The target was bacterioferritin, a bacterial iron-storage protein.

Target sequence: MRGHQEVVEALNAILSAELAAINQYYVHYKMCENWGYSKLAGKKREESLEEMRDADHLIERILFLGGVPNMQRMNPVCVGEDPIEQHRLDLEMELEATKRLNEAIRLSHENGDNGTRHLLEEMLESEESSVDWLEAQLGIVEKIGEAAYLAEQM

Starting nanobody, numbered sequentially along the chain: QVQLQESGGGLVQAGGSLRLSCAASGSSVSKYMMDWDRQAPGKQRELVATIMPSGFIFYADSVKGRFTISRDNAKNTVYLQMNSLKPEDTAVYYCNAQETGRGGERESYWGQGTQVTVSS

Predicted structure:
């Protein structure tokens, strides 16, 4: 099926962000594991795997629309030097993802591409769940302090 | 449901190569997120490589440039080509198939594992 050029371009822009997210969460997972924060490591690992699944669905959708997936462009990966900075950087990445997804959802609707709209809405729900979790973590850190928070993450 | 059987493990000297195979039955490997994981003694299981239905591939940093995951749909088999092996690669290697659908509970299927031992 041939899709609209601007929808395909939007999907490739999202793919570029997803590729960065896979790597950012993966590195944060390995860093938390190395520091002994097993609970954080497990969560970051699961986030990286979810981004891999999202990238896979985007590639399949781009191909279905007659586009070419761009696997050579990746948004910047931002690595935090401690778990709190990691949460802040991951939250910034997720918030930008929600903005990008909402714009692509609007564009898909305007072009009558409800199949893409549906995919992107499901991805948006997943990204919003990640935002909610990260905001909750940073809120806990603010209330009990970093040392107490990290002691619970072992 | 898919059933997985790993093979190709063994004892090899550092710098050597091995190819692991994961033969599947009951369903096509092309429909799953197919992983190779490994578990060294006293360590937690870690992801080594993934191949997705679309052909998207991910490698753990520790194996990039040395390991290659591939899929042969005609043989319903996933491979892990392991080159430039190091003693640190010593582990039981597991094949995993996981559904890629939307959230909720995703079924995951594991093989029994194959031992890889790299001697110095």
């Amino acid at each position: 099926m041939r899709g609209h050029q601007e929808v395909v371009e939007a999907l490739n822009a999202i793919l570029s962000a997803e590729l960065a997210a896979i790597n950012q969460y993966y590195v944060h997972y390995k860093m938390c594991e190395n520091w002994g924060y097993s609970k954080l490591a497990g969560k970051k690992r699961e986030e990286s795997l979810e981004e891999m699944r999202d990238a896979d669905h985007l590639i399949e959708r781009i191909l279905f629309l007659g586009g070419v997936p761009n696997m050579q462009r990746m948004n910047p990966v931002c690595v935090g030097e401690d778990p709190i900075e990691q949460h802040r950087l991951d939250l910034e990445m997720e918030l930008e993802a929600t903005k990008r997804l909402n714009e692509a959802i609007r564009l898909s609707h305007e072009n009558g591409d409800n199949g893409t709209r549906h995919l992107l809405e499901e991805m948006l729900e997943s990204e919003e769940s990640s935002v909610d979790w990260l905001e909750a973590q940073l809120g806990i850190v603010e209330k009990i302090g970093e040392a107490a928070y990290l002691a619970e993450q072992m | 449901q898919v059933q997985l059987q790993e093979s190709g493990g063994g004892l090899v000297q550092a710098g050597g190569s091995l190819r692991l195979s994961c033969a599947a039955s009951g369903s096509s490997v092309s429909k799953y997120m197919m992983d190779w994981d490994r578990q060294a003694p006293g360590k937690q299981r870690e992801l080594v490589a993934t191949i997705m239905p679309s052909g998207f591939i991910f490698y753990a940093d520790s194996v990039k440039g040395r390991f290659t995951i591939s899929r042969d749909n005609a043989k319903n088999t996933v491979y892990l080509q392991m080159n430039s092996l190091k003693p640190e690669d010593t582990a039981v290697y597991y094949c995993n198939a996981q559904e890629t659908g939307r959230g909720g509970e995703r079924e995951s299927y594991w093989g029994q594992g194959t031992q890889v031992t790299v001697s110095s």

All structures and changes in binding described here were computed, and none was measured.

The first design, M33L in CDR1, was predicted to destabilize the complex severely. The binder's Met33 had only grazed target Leu49 and Arg53, yet with leucine the nanobody could not be placed reliably. Such light contacts did not explain so large an effect, although a branched side chain may have fitted less easily than flexible methionine.

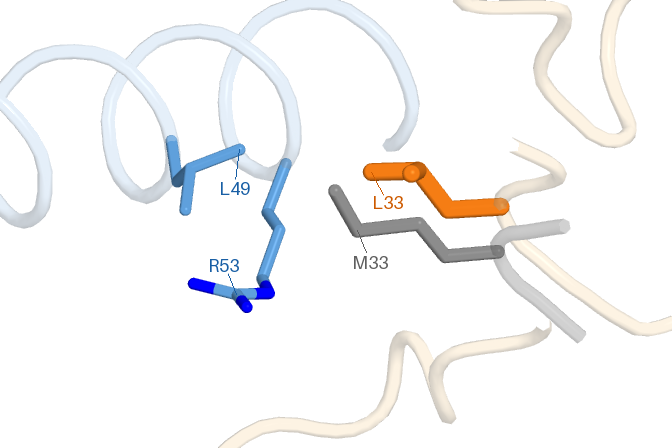
M33L beside target Leu49 and Arg53, with the old side chain gray, the new one orange and target residues blue. Throughout, dashed lines are the polar contacts of just the one model drawn; the description keeps to bonds found in a majority of the models.

R106L, in CDR3, was predicted to bind much more weakly than the template, still the starting nanobody. Arg106 had formed a salt bridge with target Glu50 while lying against target Arg53, despite their like charges. Leucine offered nothing polar to this charged patch, and no dependable binding mode emerged.

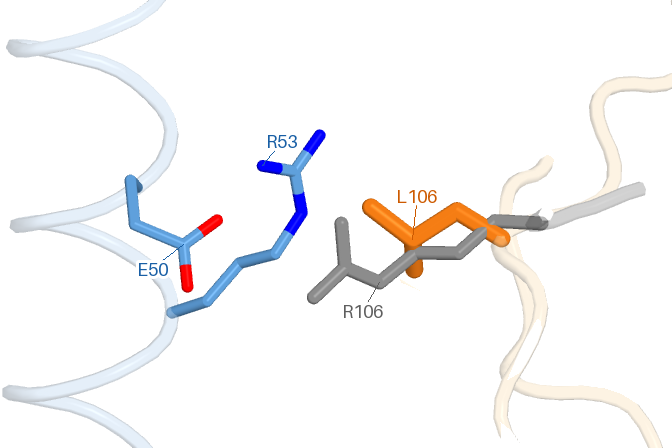
R106L, laid onto the earlier design's pose, with target Glu50 and Arg53.

Valine at the same position, R106V, was also expected to reduce affinity sharply. The modelled arrangement was again uncertain, suggesting that removing the repulsion from target Arg53 was not enough if only an aliphatic group was left.

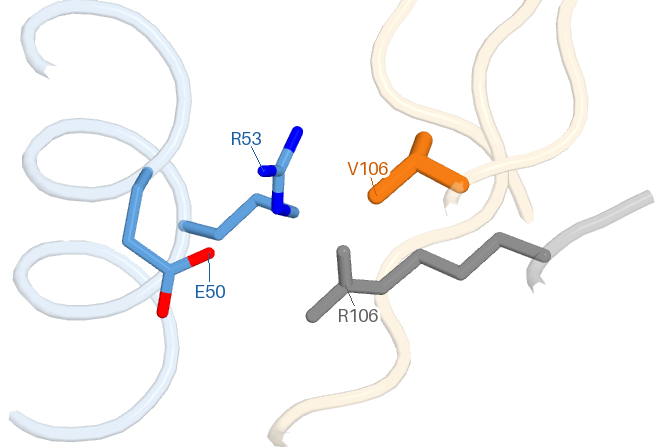
R106V with target Glu50 and Arg53.

Elsewhere in CDR3, R102S was predicted to be deleterious. Arg102 had rested against target Glu122 and formed a salt bridge with it. Serine had neither the charge nor the bulk to do the same, and the binder's position became doubtful.

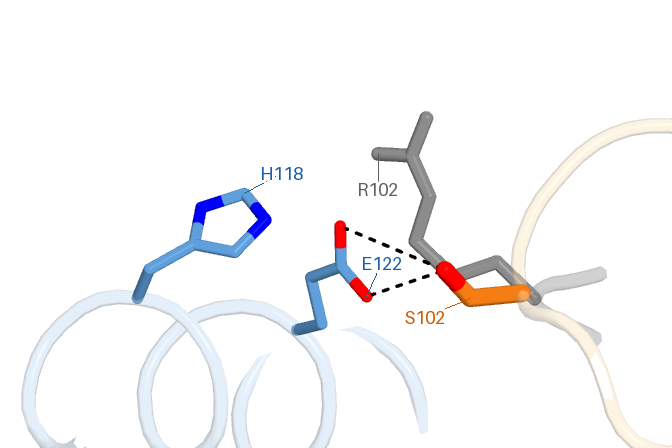
R102S with target His118 and Glu122.

The CDR2 substitution P53K was predicted to destabilize the complex greatly. Pro53 had only brushed target Asp56 and Glu60. Lysine might have complemented these acids, but it gave no trustworthy model, perhaps because proline's rigid ring had been holding the loop in shape.

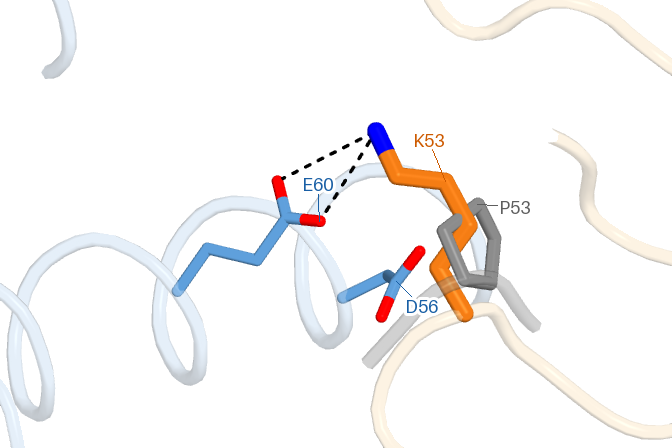
P53K with target Asp56 and Glu60.

D35E, in CDR1, was predicted to bind far more tightly. Asp35 had made no lasting contact with the target, whereas glutamate, one methylene longer, formed a salt bridge with target Arg45, already a partner of the binder's Asp37. Elsewhere, the binder's Met33 settled against target Arg53 and its Asp61 gained a backbone hydrogen bond to target Tyr26, although its Glu46 came close to the like-charged target Glu33. The extra reach probably made the difference, and this design became the template.

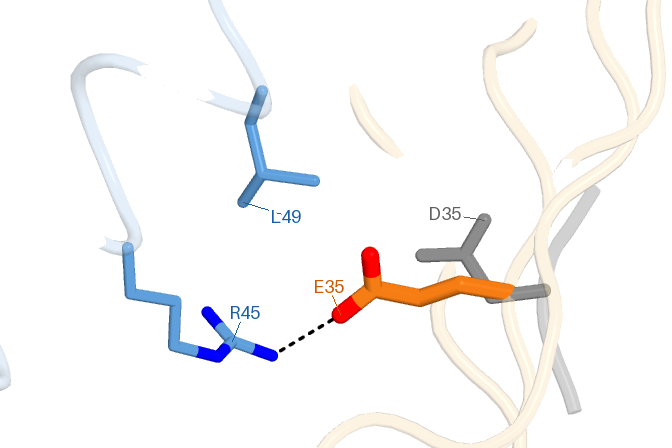
D35E with target Arg45 and Leu49.

On that background, R102I was expected to enhance affinity. In the template, Arg102 had formed salt bridges with target Glu50 and Asp54, and had both touched Glu122 and hydrogen-bonded to its backbone. Isoleucine gave up the polar interactions and nestled against target His57, Glu122 and Met123. Covering this partly nonpolar surface was apparently worth more than exposed ion pairs, which would also explain why little serine had not served. The template now carried D35E+R102I.

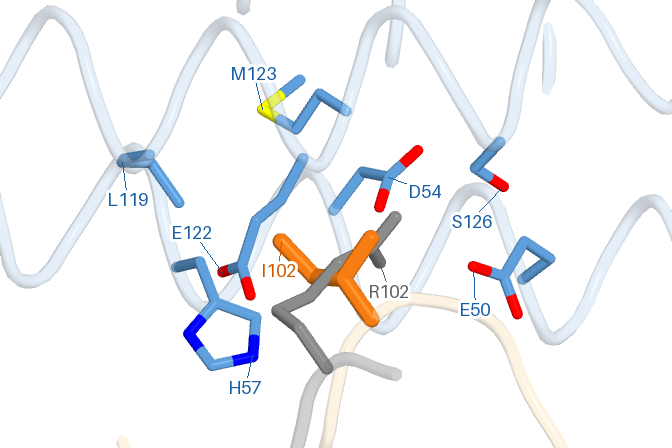
R102I with target Glu50, Asp54, His57, Glu122 and Met123.

F56L, in CDR2, was predicted to weaken binding. The binder's Phe56 had occupied a hydrophobic patch formed by target Leu19, Ile22, Met52, Ile59 and Met71, but leucine reached only Ala55 and Ile59. A backbone hydrogen bond from the binder's Leu47 to target Tyr29 also disappeared, as did the unfavorable approach of its Glu46 to target Glu33. The patch seemed to need the breadth of the ring as well as its hydrophobicity.

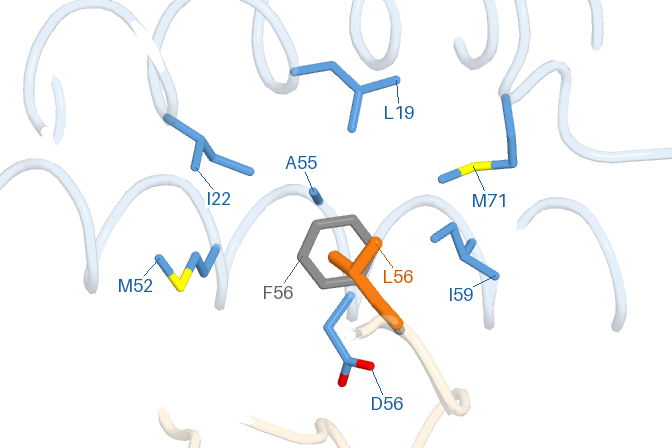
F56L with target Leu19, Ile22, Met52, Ala55, Ile59 and Met71.

A large loss of affinity was predicted for M52H, also in CDR2. The binder's Met52 had lain against target Arg53 and Asp56, and with histidine the complex could not be modelled with any certainty. A stiff, polar ring probably could not follow that surface as a pliable nonpolar chain did.

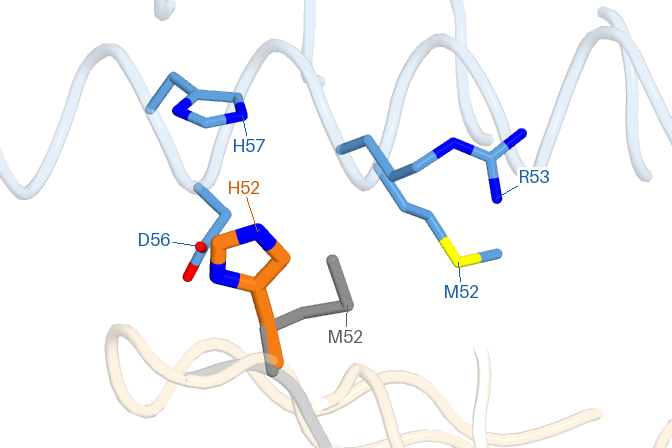
M52H, laid onto the earlier design's pose, with target Met52, Arg53, Asp56 and His57.

F58L was predicted to be strongly deleterious. Phe58, in CDR2, had covered target Ile22, Tyr26 and Met52, adjoining the patch under the binder's Phe56. The leucine design had no well-defined placement, plausibly because a smaller, nonaromatic side chain left this surface poorly filled.

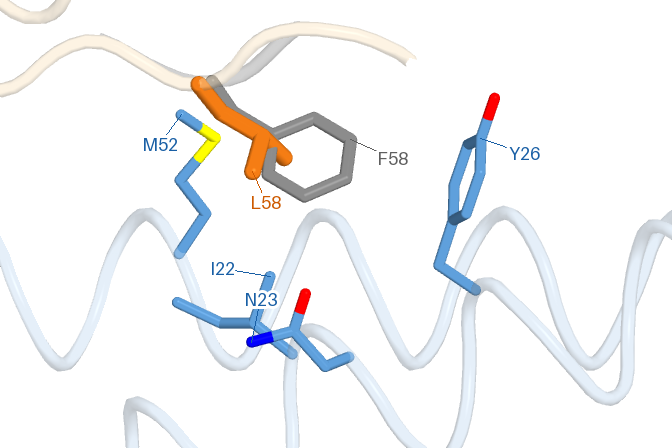
F58L with target Ile22, Tyr26 and Met52.

R106Y was expected to reduce affinity. Tyrosine kept the contact with target Arg53 and removed the repulsion, but it gave up the salt bridge to target Glu50. The binder's Ser54 also lost touch with target Ile59, hinting that the bulky ring had shifted the fit.

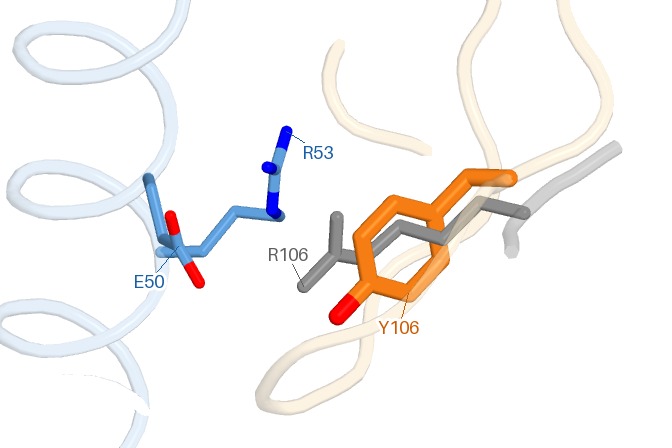
R106Y with target Glu50 and Arg53.

R106H was predicted to stabilize the complex. Like tyrosine, histidine lay against target Arg53 with neither the repulsion nor the Glu50 salt bridge, but here the binder's Glu99 gained a backbone hydrogen bond to Arg53. The direct contacts did not distinguish the two rings. A compact, polar, largely uncharged ring may simply have suited this charged spot better than tyrosine or the aliphatic residues. The template became D35E+R102I+R106H.

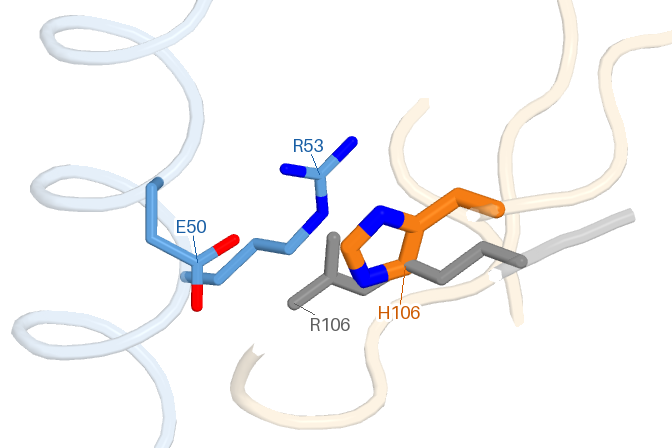
R106H with target Glu50 and Arg53.

M33R was predicted to bind much more weakly. By now the binder's Met33 sat against target Leu49, Met52 and Arg53, and arginine left the binding mode unresolved. It would have brought a positive charge into a largely nonpolar site beside another arginine. Since leucine had also fared poorly, methionine's slender shape probably mattered too.

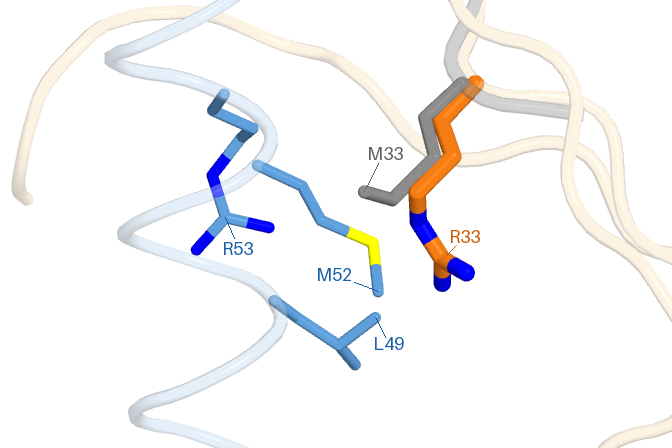
M33R with target Leu49, Met52 and Arg53.

The CDR3 substitution E99T was predicted to be neutral. Position 99 bonded to target Arg53 through the backbone, an interaction that threonine preserved. The binder's His106 gained hydrogen bonds to target Glu50 and Arg53, but these brought no net benefit, and the template kept Glu99.

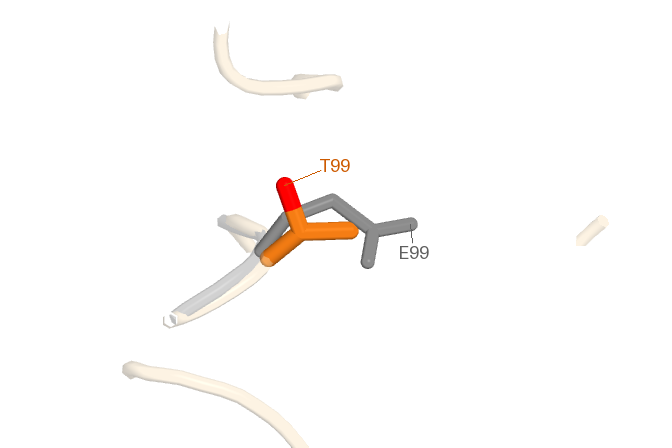
E99T, with no target residue close enough to be drawn.

Next door, T100S was expected to leave affinity essentially unchanged. Thr100 had made a backbone hydrogen bond to target His57, whereas serine only skimmed Arg53 and His57. That bond apparently contributed little, and the substitution was not carried forward.

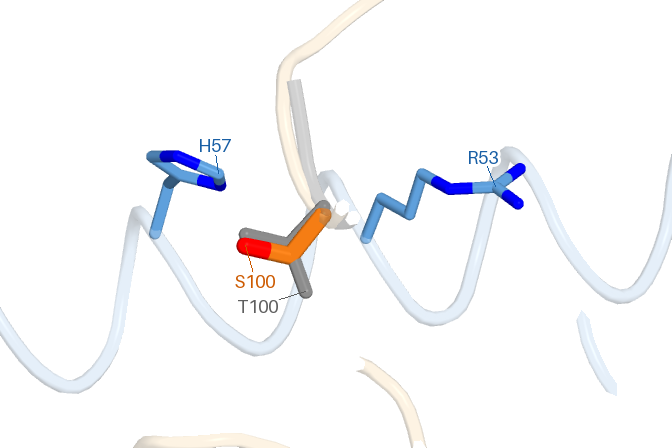
T100S with target Arg53 and His57.

M52R was predicted to destabilize the complex markedly. The binder's Met52 had been in contact with the target's own Met52, Arg53 and Asp56. Arginine might have paired with Asp56, but no convincing complex was obtained. As with histidine, a polar group seemed ill suited to this close fit, and here it also carried the same charge as Arg53.

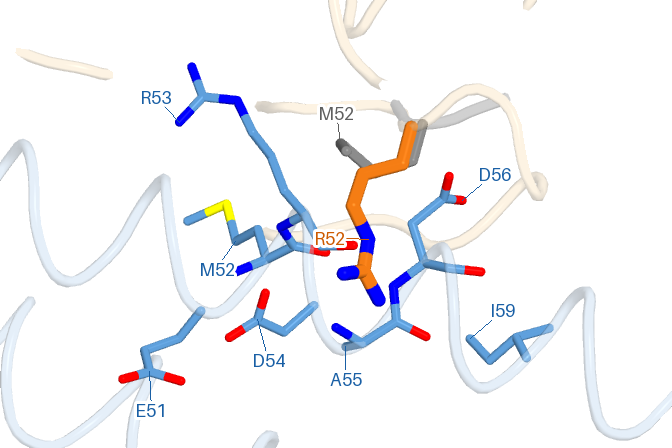
M52R, laid onto the earlier design's pose, with target Met52, Arg53 and Asp56.

The reversion I102R was predicted to be highly deleterious. Arginine formed a salt bridge with target Glu122 but surrendered isoleucine's contacts with His57 and Met123, and the backbone hydrogen bond between the binder's Glu99 and target Arg53 was lost. This supported the inference that nonpolar bulk served position 102 better than charge.

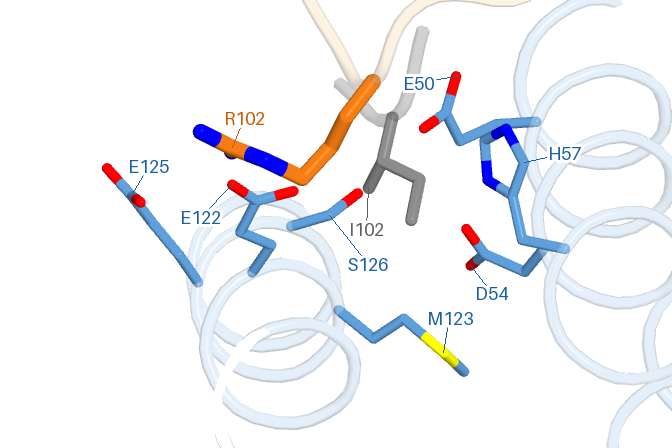
I102R with target His57, Glu122 and Met123.

F56N was expected to reduce affinity drastically. Small, polar asparagine replaced the ring that had spanned target Leu19, Ile22, Met52, Ile59 and Met71, and the nanobody no longer adopted a credible position. It fared worse than leucine, consistent with a need for both size and hydrophobicity.

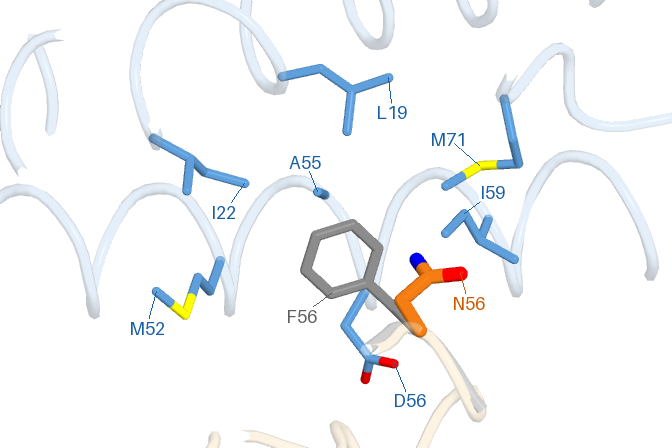
F56N, laid onto the earlier design's pose, with target Leu19, Ile22, Met52, Ile59 and Met71.

The best design overall was D35E+R102I+R106H, which had a confidently modelled interface and was predicted to bind far more tightly than the starting nanobody.

Final sequence: QVQLQESGGGLVQAGGSLRLSCAASGSSVSKYMMEWDRQAPGKQRELVATIMPSGFIFYADSVKGRFTISRDNAKNTVYLQMNSLKPEDTAVYYCNAQETGIGGEHESYWGQGTQVTVSS

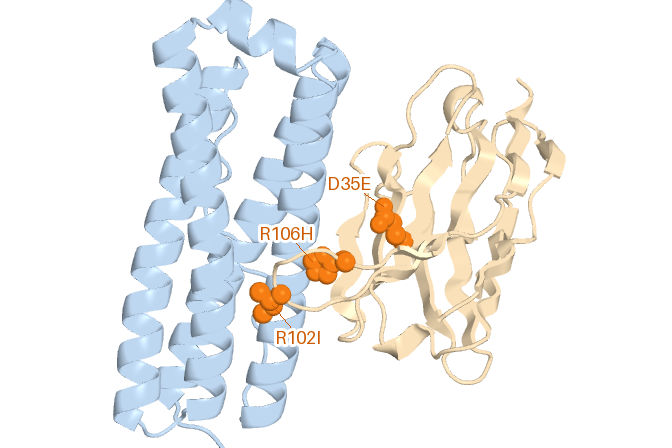
The whole final complex, with the target pale blue, the binder pale orange and the side chains that differ from the start as orange spheres.

Against this largely helical site, the predictions favored a hydrophobic core with well-placed polar groups around it. The binder's Phe56 and Phe58 covered the surface made by target Leu19, Ile22, Tyr26, Met52, Ile59 and Met71, and smaller side chains were disfavored at both positions. Flexible methionines at binder positions 33 and 52 suited the target stretch from Leu49 to Asp56, and proline was preferred to lysine at binder position 53.

Around that core, the predictions favored an acid at binder position 35 long enough to join Asp37 in pairing with target Arg45. They preferred a hydrophobic isoleucine at 102, against target His57, Glu122 and Met123, and a compact polar histidine at 106, against target Arg53. Binder positions 99 and 100 tolerated the substitutions tried. The changes to avoid were shrinking the phenylalanines, replacing the methionines with branched, ring-shaped or charged residues, putting aliphatic groups or tyrosine at 106, and introducing a positive charge merely because a target acid lay nearby.